# Fitting a nanobody to a lytic cellulose monooxygenase

How can a binder cover a surface that mixes greasy, aromatic and acidic side chains with exposed backbone? Nonpolar groups benefit from burial, while polar groups need partners to replace the water they lose. This loop-rich site on a fungal lytic cellulose monooxygenase (C4-dehydrogenating) poses both problems. All structures and outcomes here are computed predictions, not assay results.

Target sequence: MKSSALLPLLSSGVLAHYFFPNTVVNGVQSAEWEFIRETNNNPGAEPVEDLSSTFLRCFEKPGRPPSAVLPVTAGSTVGFTSSNSMGHPGPVLFYMARVPDGEDVTTWDPVGDVWFKIDQHGDLGGPYPAFETEMREISTTIPKTLPNGDYLLRAEHIGLHAYGTPQFYIACAQVEVSGGGNGTPGPLVAFPGEYSKEDPGLAVNIYAASQRYEYPGPEVWSG

Starting nanobody: QVQLVESGGGLVQAGGSLRLSCAASGFTFSRSPMWWYRQAPGKEREWVAAINPYGIATWYADSVKGRFTISRDNAKNTVYLQMNSLKPEDTAVYYCNVKKLGKNYLVIDYWGQGTQVTVSA

Structure prediction before any mutation:
Amino acid sequence: MKSSALLPLLSSGVLAHYFFPNTVVNGVQSAEWEFIRETNNNPGAEPVEDLSSTFLRCFEKPGRPPSAVLPVTAGSTVGFTSSNSMGHPGPVLFYMARVPDGEDVTTWDPVGDVWFKIDQHGDLGGPYPAFETEMREISTTIPKTLPNGDYLLRAEHIGLHAYGTPQFYIACAQVEVSGGGNGTPGPLVAFPGEYSKEDPGLAVNIYAASQRYEYPGPEVWSG
Amino acid sequence: QVQLVESGGGLVQAGGSLRLSCAASGFTFSRSPMWWYRQAPGKEREWVAAINPYGIATWYADSVKGRFTISRDNAKNTVYLQMNSLKPEDTAVYYCNVKKLGKNYLVIDYWGQGTQVTVSA
């Protein structure tokens, strides 16, 4: 067992580990796991550390109860609340995967090259990696030209505080996109598969690096 | 509201020393990286030094490495720049800087008003 001192007291702010149980749309926070596939780290809050793990897709808890589908409009903002203050420095990344026609968004397993990156942020742009910490929510905007349909929206925060051992905090919301356009999302990548331990954005010692941060993964498709 | 106030500048002969201070307020200083920049007349603003939130890691531009030392006191919400072995080319307005994620995750730079350092030959 990857050890994490579990201490679930009356306050969620005790540990530096977290999960993303709620969506926020138009200032309205969902119930826990209402639109997000319950993650395997509930309640222990352990990250994914194994780059070959299928948990890199959506970190889904085996046997999770069904989650609902969140209607969203292309161009709108979707937030993910954190169960705890996000104390680890590192980037925020968002990917989407289109559910194929005939598949059920609530059960579809996103195997293969199905993921495209829609957003990345958090590096403060100095001549060395620097990140804000202590966020309680991360969010992204659905690209305006995204074709209508059902998608998984993958939120990811990567903790880079322990050189050589990046920590991945991942959750997927199930969304139905309307009001979009005729864009062609890409490049498409796979999880696991896209990240390697040699990636400059993962193999970085953020306390000693003298170069700009390089986000892992493909280029952003912004629509 | 983020506020940065630099002090400690002045006129000094080459080879001399100065210690700049920057008092910070309006944000959680102890969790924020801090930067020093400078701008000489007719030149673009250039980076000088940086320090991580806990003061464990520091970075310097090549032109000042070995002569300048950045430090911070999180109990006083203050970042410092100790400048030794000053040269006429160090003459500039020195700015304290903090970078924050703003609306839509755009990085916003906050600057103080600056403090003038003049190094005479």

Numbering is sequential along each chain, not by antibody convention. Residues belong to the binder unless marked as the target's. Each variant is made from, and compared with, the working design, the best so far.

## The loops around target Leu124

Problem: Asn52 grazes target Tyr207, and Leu101 rests on target Leu124. If asparagine 52 to glycine and leucine 101 to phenylalanine are the only differences, does binding remain the same?

Solution: No, predicted binding falls sharply, and the starting design stays. No reliable pose emerges, so contacts cannot show which mutation is responsible.

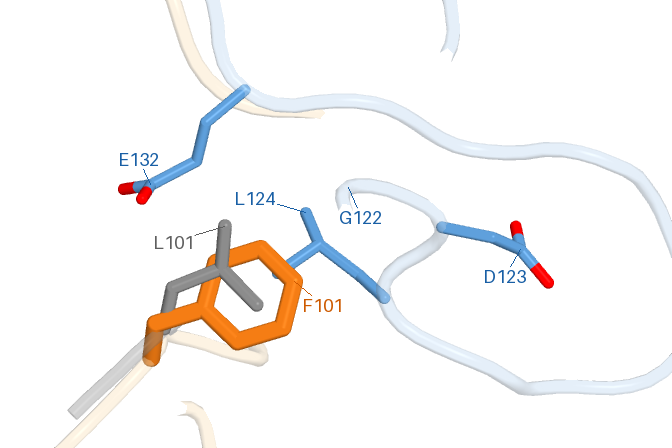
Leucine 101 to phenylalanine, with the old side chain gray, the new one orange, and target residues, including Leu124 and Glu132, blue. These views use one predicted model apiece and draw its polar contacts as dashes; the discussion ignores those that don't recur across predictions.

Problem: Pro33 in CDR1 lies against target Leu124. Would proline 33 to serine count as affinity-maturing?

Solution: Yes, predicted affinity improves, and this becomes the working design. Ser33 only brushes target Ala130, and Trp35 loses its packing on target Leu124, so the contacts do not explain the gain.

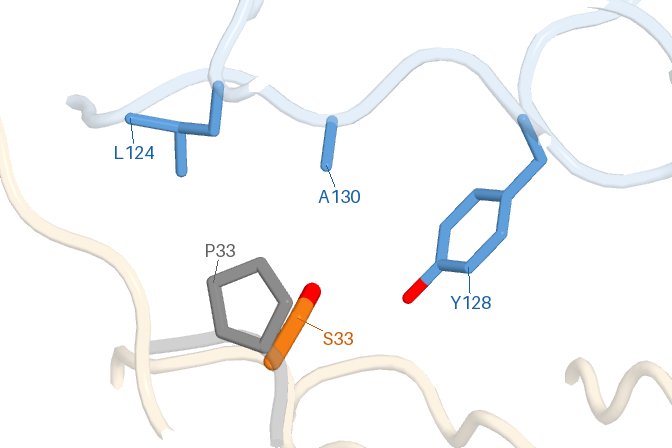
Proline 33 to serine, near target Leu124, Tyr128 and Ala130.

Problem: Tyr54 hydrogen-bonds to the backbone of target Ser11. Leu101 contacts target Gly122, Leu124 and Glu132, its backbone bonding to the last. Do tyrosine 54 to isoleucine and leucine 101 to tyrosine make the binder less effective?

Solution: Yes, it is modelled as less effective and is dropped. Ile54 meets target Leu9, while Tyr101 keeps the packing partners and bonds to target backbone. Tyr105 loses a hydrogen bond to target Ser139. New bonds apparently fail to offset the disruption.

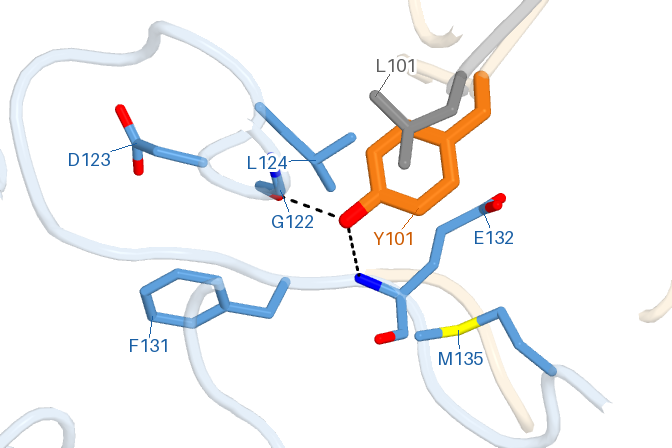
Leucine 101 to tyrosine, near target Gly122, Leu124 and Glu132.

Problem: Ile51 has no steady contact, and Val107 leans on target Leu124. With only isoleucine 51 to valine and valine 107 to alanine, does binding stay the same?

Solution: No, computed binding decreases. Val51 skims target Tyr128 and Ala107 still meets target Leu124, but Leu101 loses its backbone bond to target Glu132. The smaller side chains may support the loops less well.

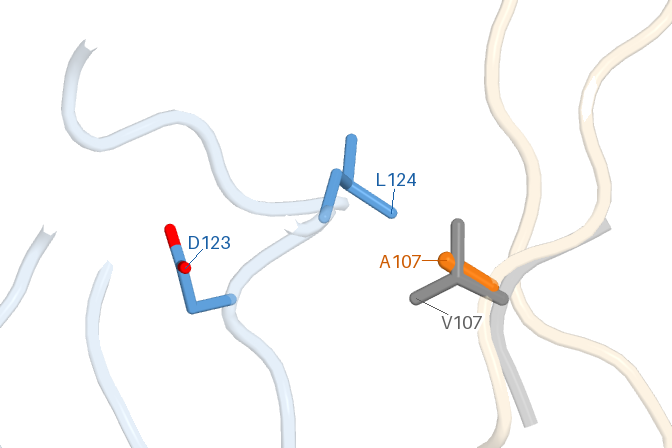
Valine 107 to alanine, beside target Asp123 and Leu124.

Problem: Ser33 brushes target Ala130, and Met34 has no lasting target contact. Would serine 33 to methionine with methionine 34 to tyrosine mature affinity?

Solution: No, predicted affinity erodes severely, leaving no dependable pose. Two larger neighbours may crowd the interface or distort CDR1.

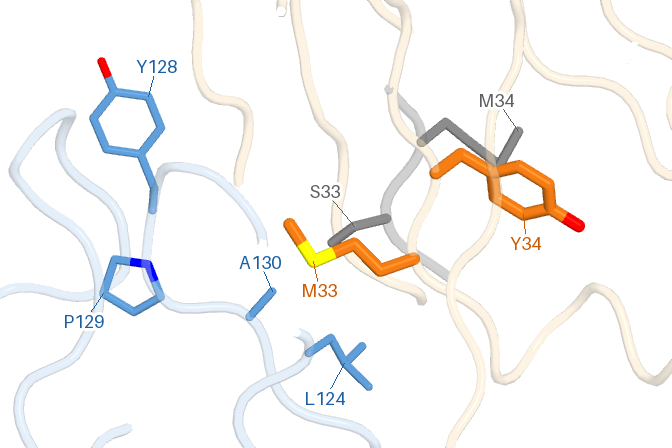
Serine 33 to methionine and methionine 34 to tyrosine, near target Leu124, Tyr128 and Ala130.

Problem: Arg31 lies against target Glu134, Lys100 forms a salt bridge with target Glu132, and Leu101 covers target Gly122, Leu124 and Glu132. Do arginine 31 to tyrosine, lysine 100 to serine and leucine 101 to alanine weaken the binder?

Solution: Yes, weaker binding is expected. Tyr31 keeps the contact with target Glu134, but Ser100 and Ala101 scarcely reach the target. Lost charge pairing and packing are plausible causes, though neither is isolated.

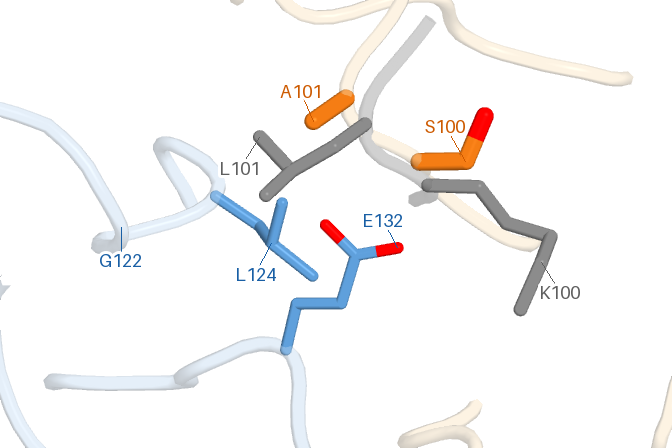
Leucine 101 to alanine and lysine 100 to serine, near target Gly122, Leu124 and Glu132.

## The flanks at target Tyr207 and Glu134

Problem: Ile56 in CDR2 makes no steady target contact. If isoleucine 56 to phenylalanine is the only difference, is binding unchanged?

Solution: No, predicted binding increases, and Phe56 joins Ser33 in the working design. It packs against target Tyr207, probably because its broad ring reaches an aromatic surface that isoleucine misses.

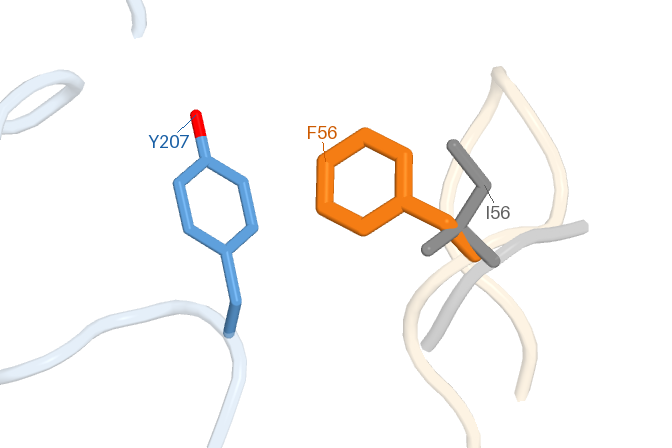
Isoleucine 56 to phenylalanine, beside target Tyr207.

Problem: Arg31 rests on target Glu134. Is arginine 31 to glycine an affinity-maturing mutation?

Solution: No, it erodes modelled affinity. Gly31 hydrogen-bonds through its backbone to target Thr133, which in this setting seems not to repay the lost side-chain contact.

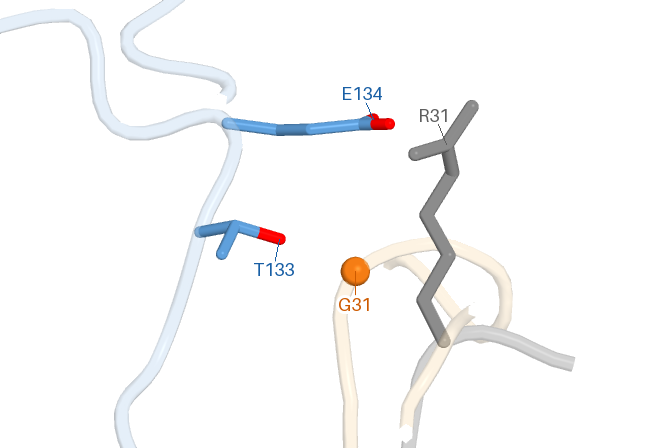
Arginine 31 to glycine, beside target Thr133 and Glu134.

Problem: Ala57 sits against target Tyr207. Does alanine 57 to glycine render the binder less effective?

Solution: Yes, it is predicted to be less effective. Gly57 hardly touches that ring, suggesting that even one methyl group supplies useful packing.

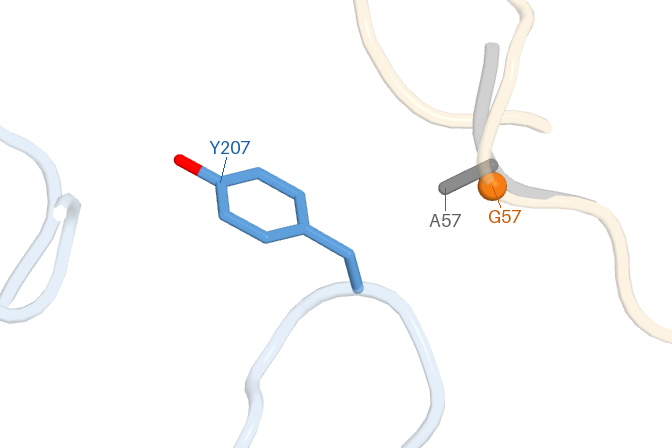
Alanine 57 to glycine, beside target Tyr207.

Problem: Arg31 contacts target Glu134, and Lys100 pairs with target Glu132. Trp59 packs against target Tyr128 and Tyr207 and hydrogen-bonds to the backbone of target Ala209. With arginine 31 to histidine, tryptophan 59 to leucine and lysine 100 to tyrosine, does binding hold steady?

Solution: No, computed binding drops steeply, with no trustworthy pose. Leucine lacks tryptophan's ring and side-chain hydrogen-bond donor, and tyrosine lacks lysine's charge, but any of the three mutations may contribute.

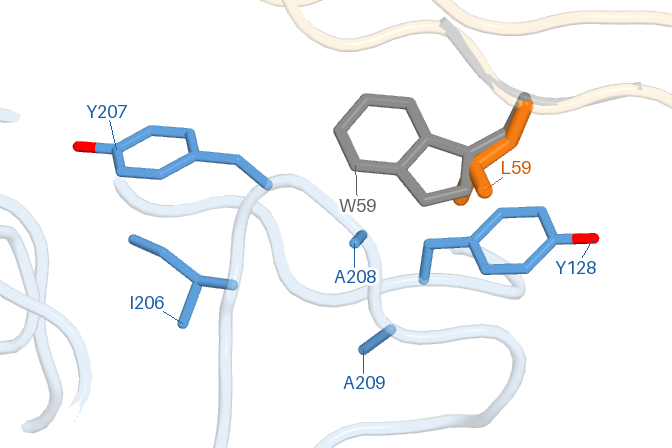
Tryptophan 59 to leucine, laid onto the earlier design's pose near target Tyr128, Tyr207 and Ala209.

## Around target Glu132

Problem: Leu101 covers target Leu124 and Glu132, with a backbone bond to the latter. Would leucine 101 to arginine mature affinity?

Solution: No, predicted affinity erodes greatly. Arg101 forms a salt bridge with target Glu132 and contacts target His121 and Gly122, but leaves target Leu124. An extra charge pair appears to be a poor trade for that nonpolar contact.

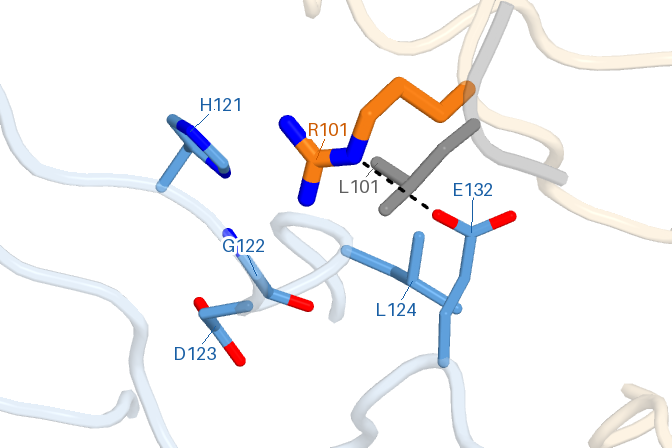
Leucine 101 to arginine, near target His121, Gly122, Leu124 and Glu132.

Problem: Arg31 meets target Glu134, Ser33 grazes target Ala130, and Gly102 has no steady contact. Do arginine 31 to glycine, serine 33 to proline and glycine 102 to threonine make the binder less effective?

Solution: No, it is modelled as more effective, and all three enter the working design. The pose shifts: Pro33 nestles against target Leu124, Ala130, Phe131 and Glu132, and Gly31 bonds backbone to backbone with target Thr133. Thr28 and Ser30 engage target Glu134, Trp35 regains target Leu124, and Leu101 releases target Glu132. Thr102 has no steady contact. Gly31 and Pro33 each fare worse in earlier comparisons, so their value probably depends on context.

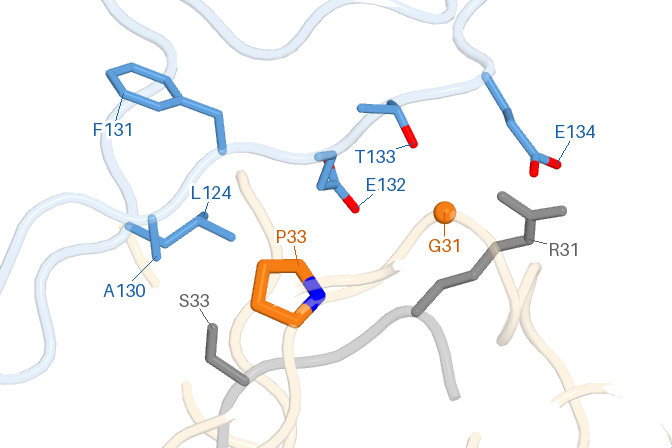
Serine 33 to proline and arginine 31 to glycine, near target Leu124 and Ala130 through Glu134.

Problem: Ser32 brushes target Glu132, and Phe56 lies on target Tyr207. If serine 32 to arginine and phenylalanine 56 to proline are the only differences, does binding remain the same?

Solution: No, predicted binding falls sharply. Arg32 gains a salt bridge to target Glu132, but Pro56 has no steady contact, and Thr28, Pro33 and Trp35 lose interactions. These losses may outweigh both the bridge and new contacts by Tyr54.

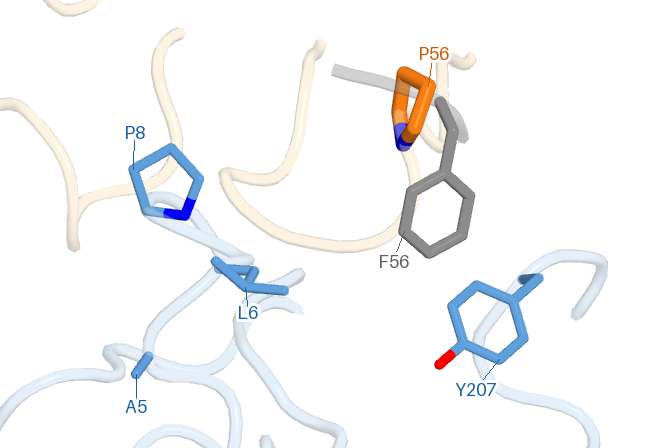
Phenylalanine 56 to proline, with target Ala5, Leu6, Pro8 and Tyr207.

## The target's strands and neighbouring loop

Problem: Tyr54 now bonds to the backbone of target Gly87. Tyr105 packs against target His121 and Ser139, hydrogen-bonding to the latter. Would tyrosine 54 to glycine with tyrosine 105 to phenylalanine be affinity-maturing?

Solution: Yes, computed affinity improves, and both are kept. Gly54 has no steady contact, while Phe105 retains the packing without the hydrogen bonds. Those bonds may barely repay the cost of shedding water, but either mutation could account for the gain.

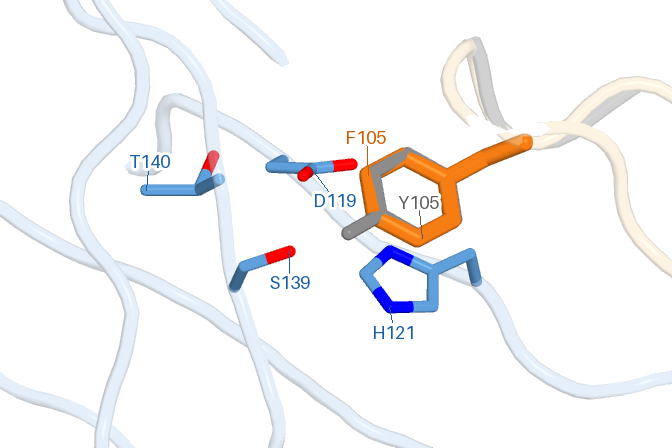
Tyrosine 105 to phenylalanine, near target His121 and Ser139.

Problem: Ser30 bonds to target Glu134, Pro33 fits against target Leu124 and Ala130 through Glu132, and Phe56 meets target Tyr207. Do serine 30 to alanine, proline 33 to leucine and phenylalanine 56 to alanine leave the binder less effective?

Solution: Yes, it is predicted to be far less effective, and no reliable pose remains. Losing a hydroxyl and a ring while enlarging position 33 could all contribute.

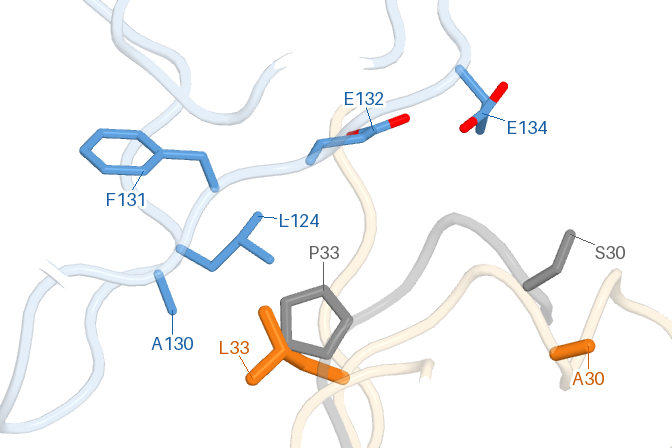
Proline 33 to leucine and serine 30 to alanine, near target Leu124, Ala130 and Glu134.

## The whole interface

The best design is the working design carrying Gly31, Gly54, Phe56, Thr102 and Phe105, with the original Pro33 restored. It is predicted to bind far better than the start, with a confidently modelled interface.

Final nanobody: QVQLVESGGGLVQAGGSLRLSCAASGFTFSGSPMWWYRQAPGKEREWVAAINPGGFATWYADSVKGRFTISRDNAKNTVYLQMNSLKPEDTAVYYCNVKKLTKNFLVIDYWGQGTQVTVSA

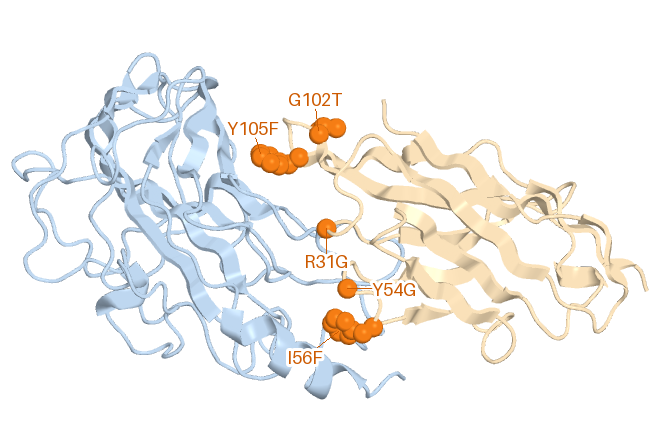
The final complex, with the target pale blue, the binder pale orange and side chains that differ from the start as orange spheres.

The predictions favor nonpolar cover for target Leu124 from Pro33, Trp35, Leu101 and Val107, helped by the long side chain of Lys99. They favor aromatic and methyl packing on target Tyr128 and Tyr207, shared among Trp47, Phe56, Ala57 and Trp59, and a ring at position 105 against target His121 and Ser139. The preferred polar contacts join positively charged Lys100 to target Glu132, Ser30 to target Glu134 and, in the shifted pose, the Gly31 backbone to target Thr133.

They disfavor removing the methyl group at 57 or trading nonpolar packing for another salt bridge. Variants with a bulky residue at 33, or with a replacement for Trp59, Lys100 or Leu101, also fare worse, although most of that evidence comes from combined mutations.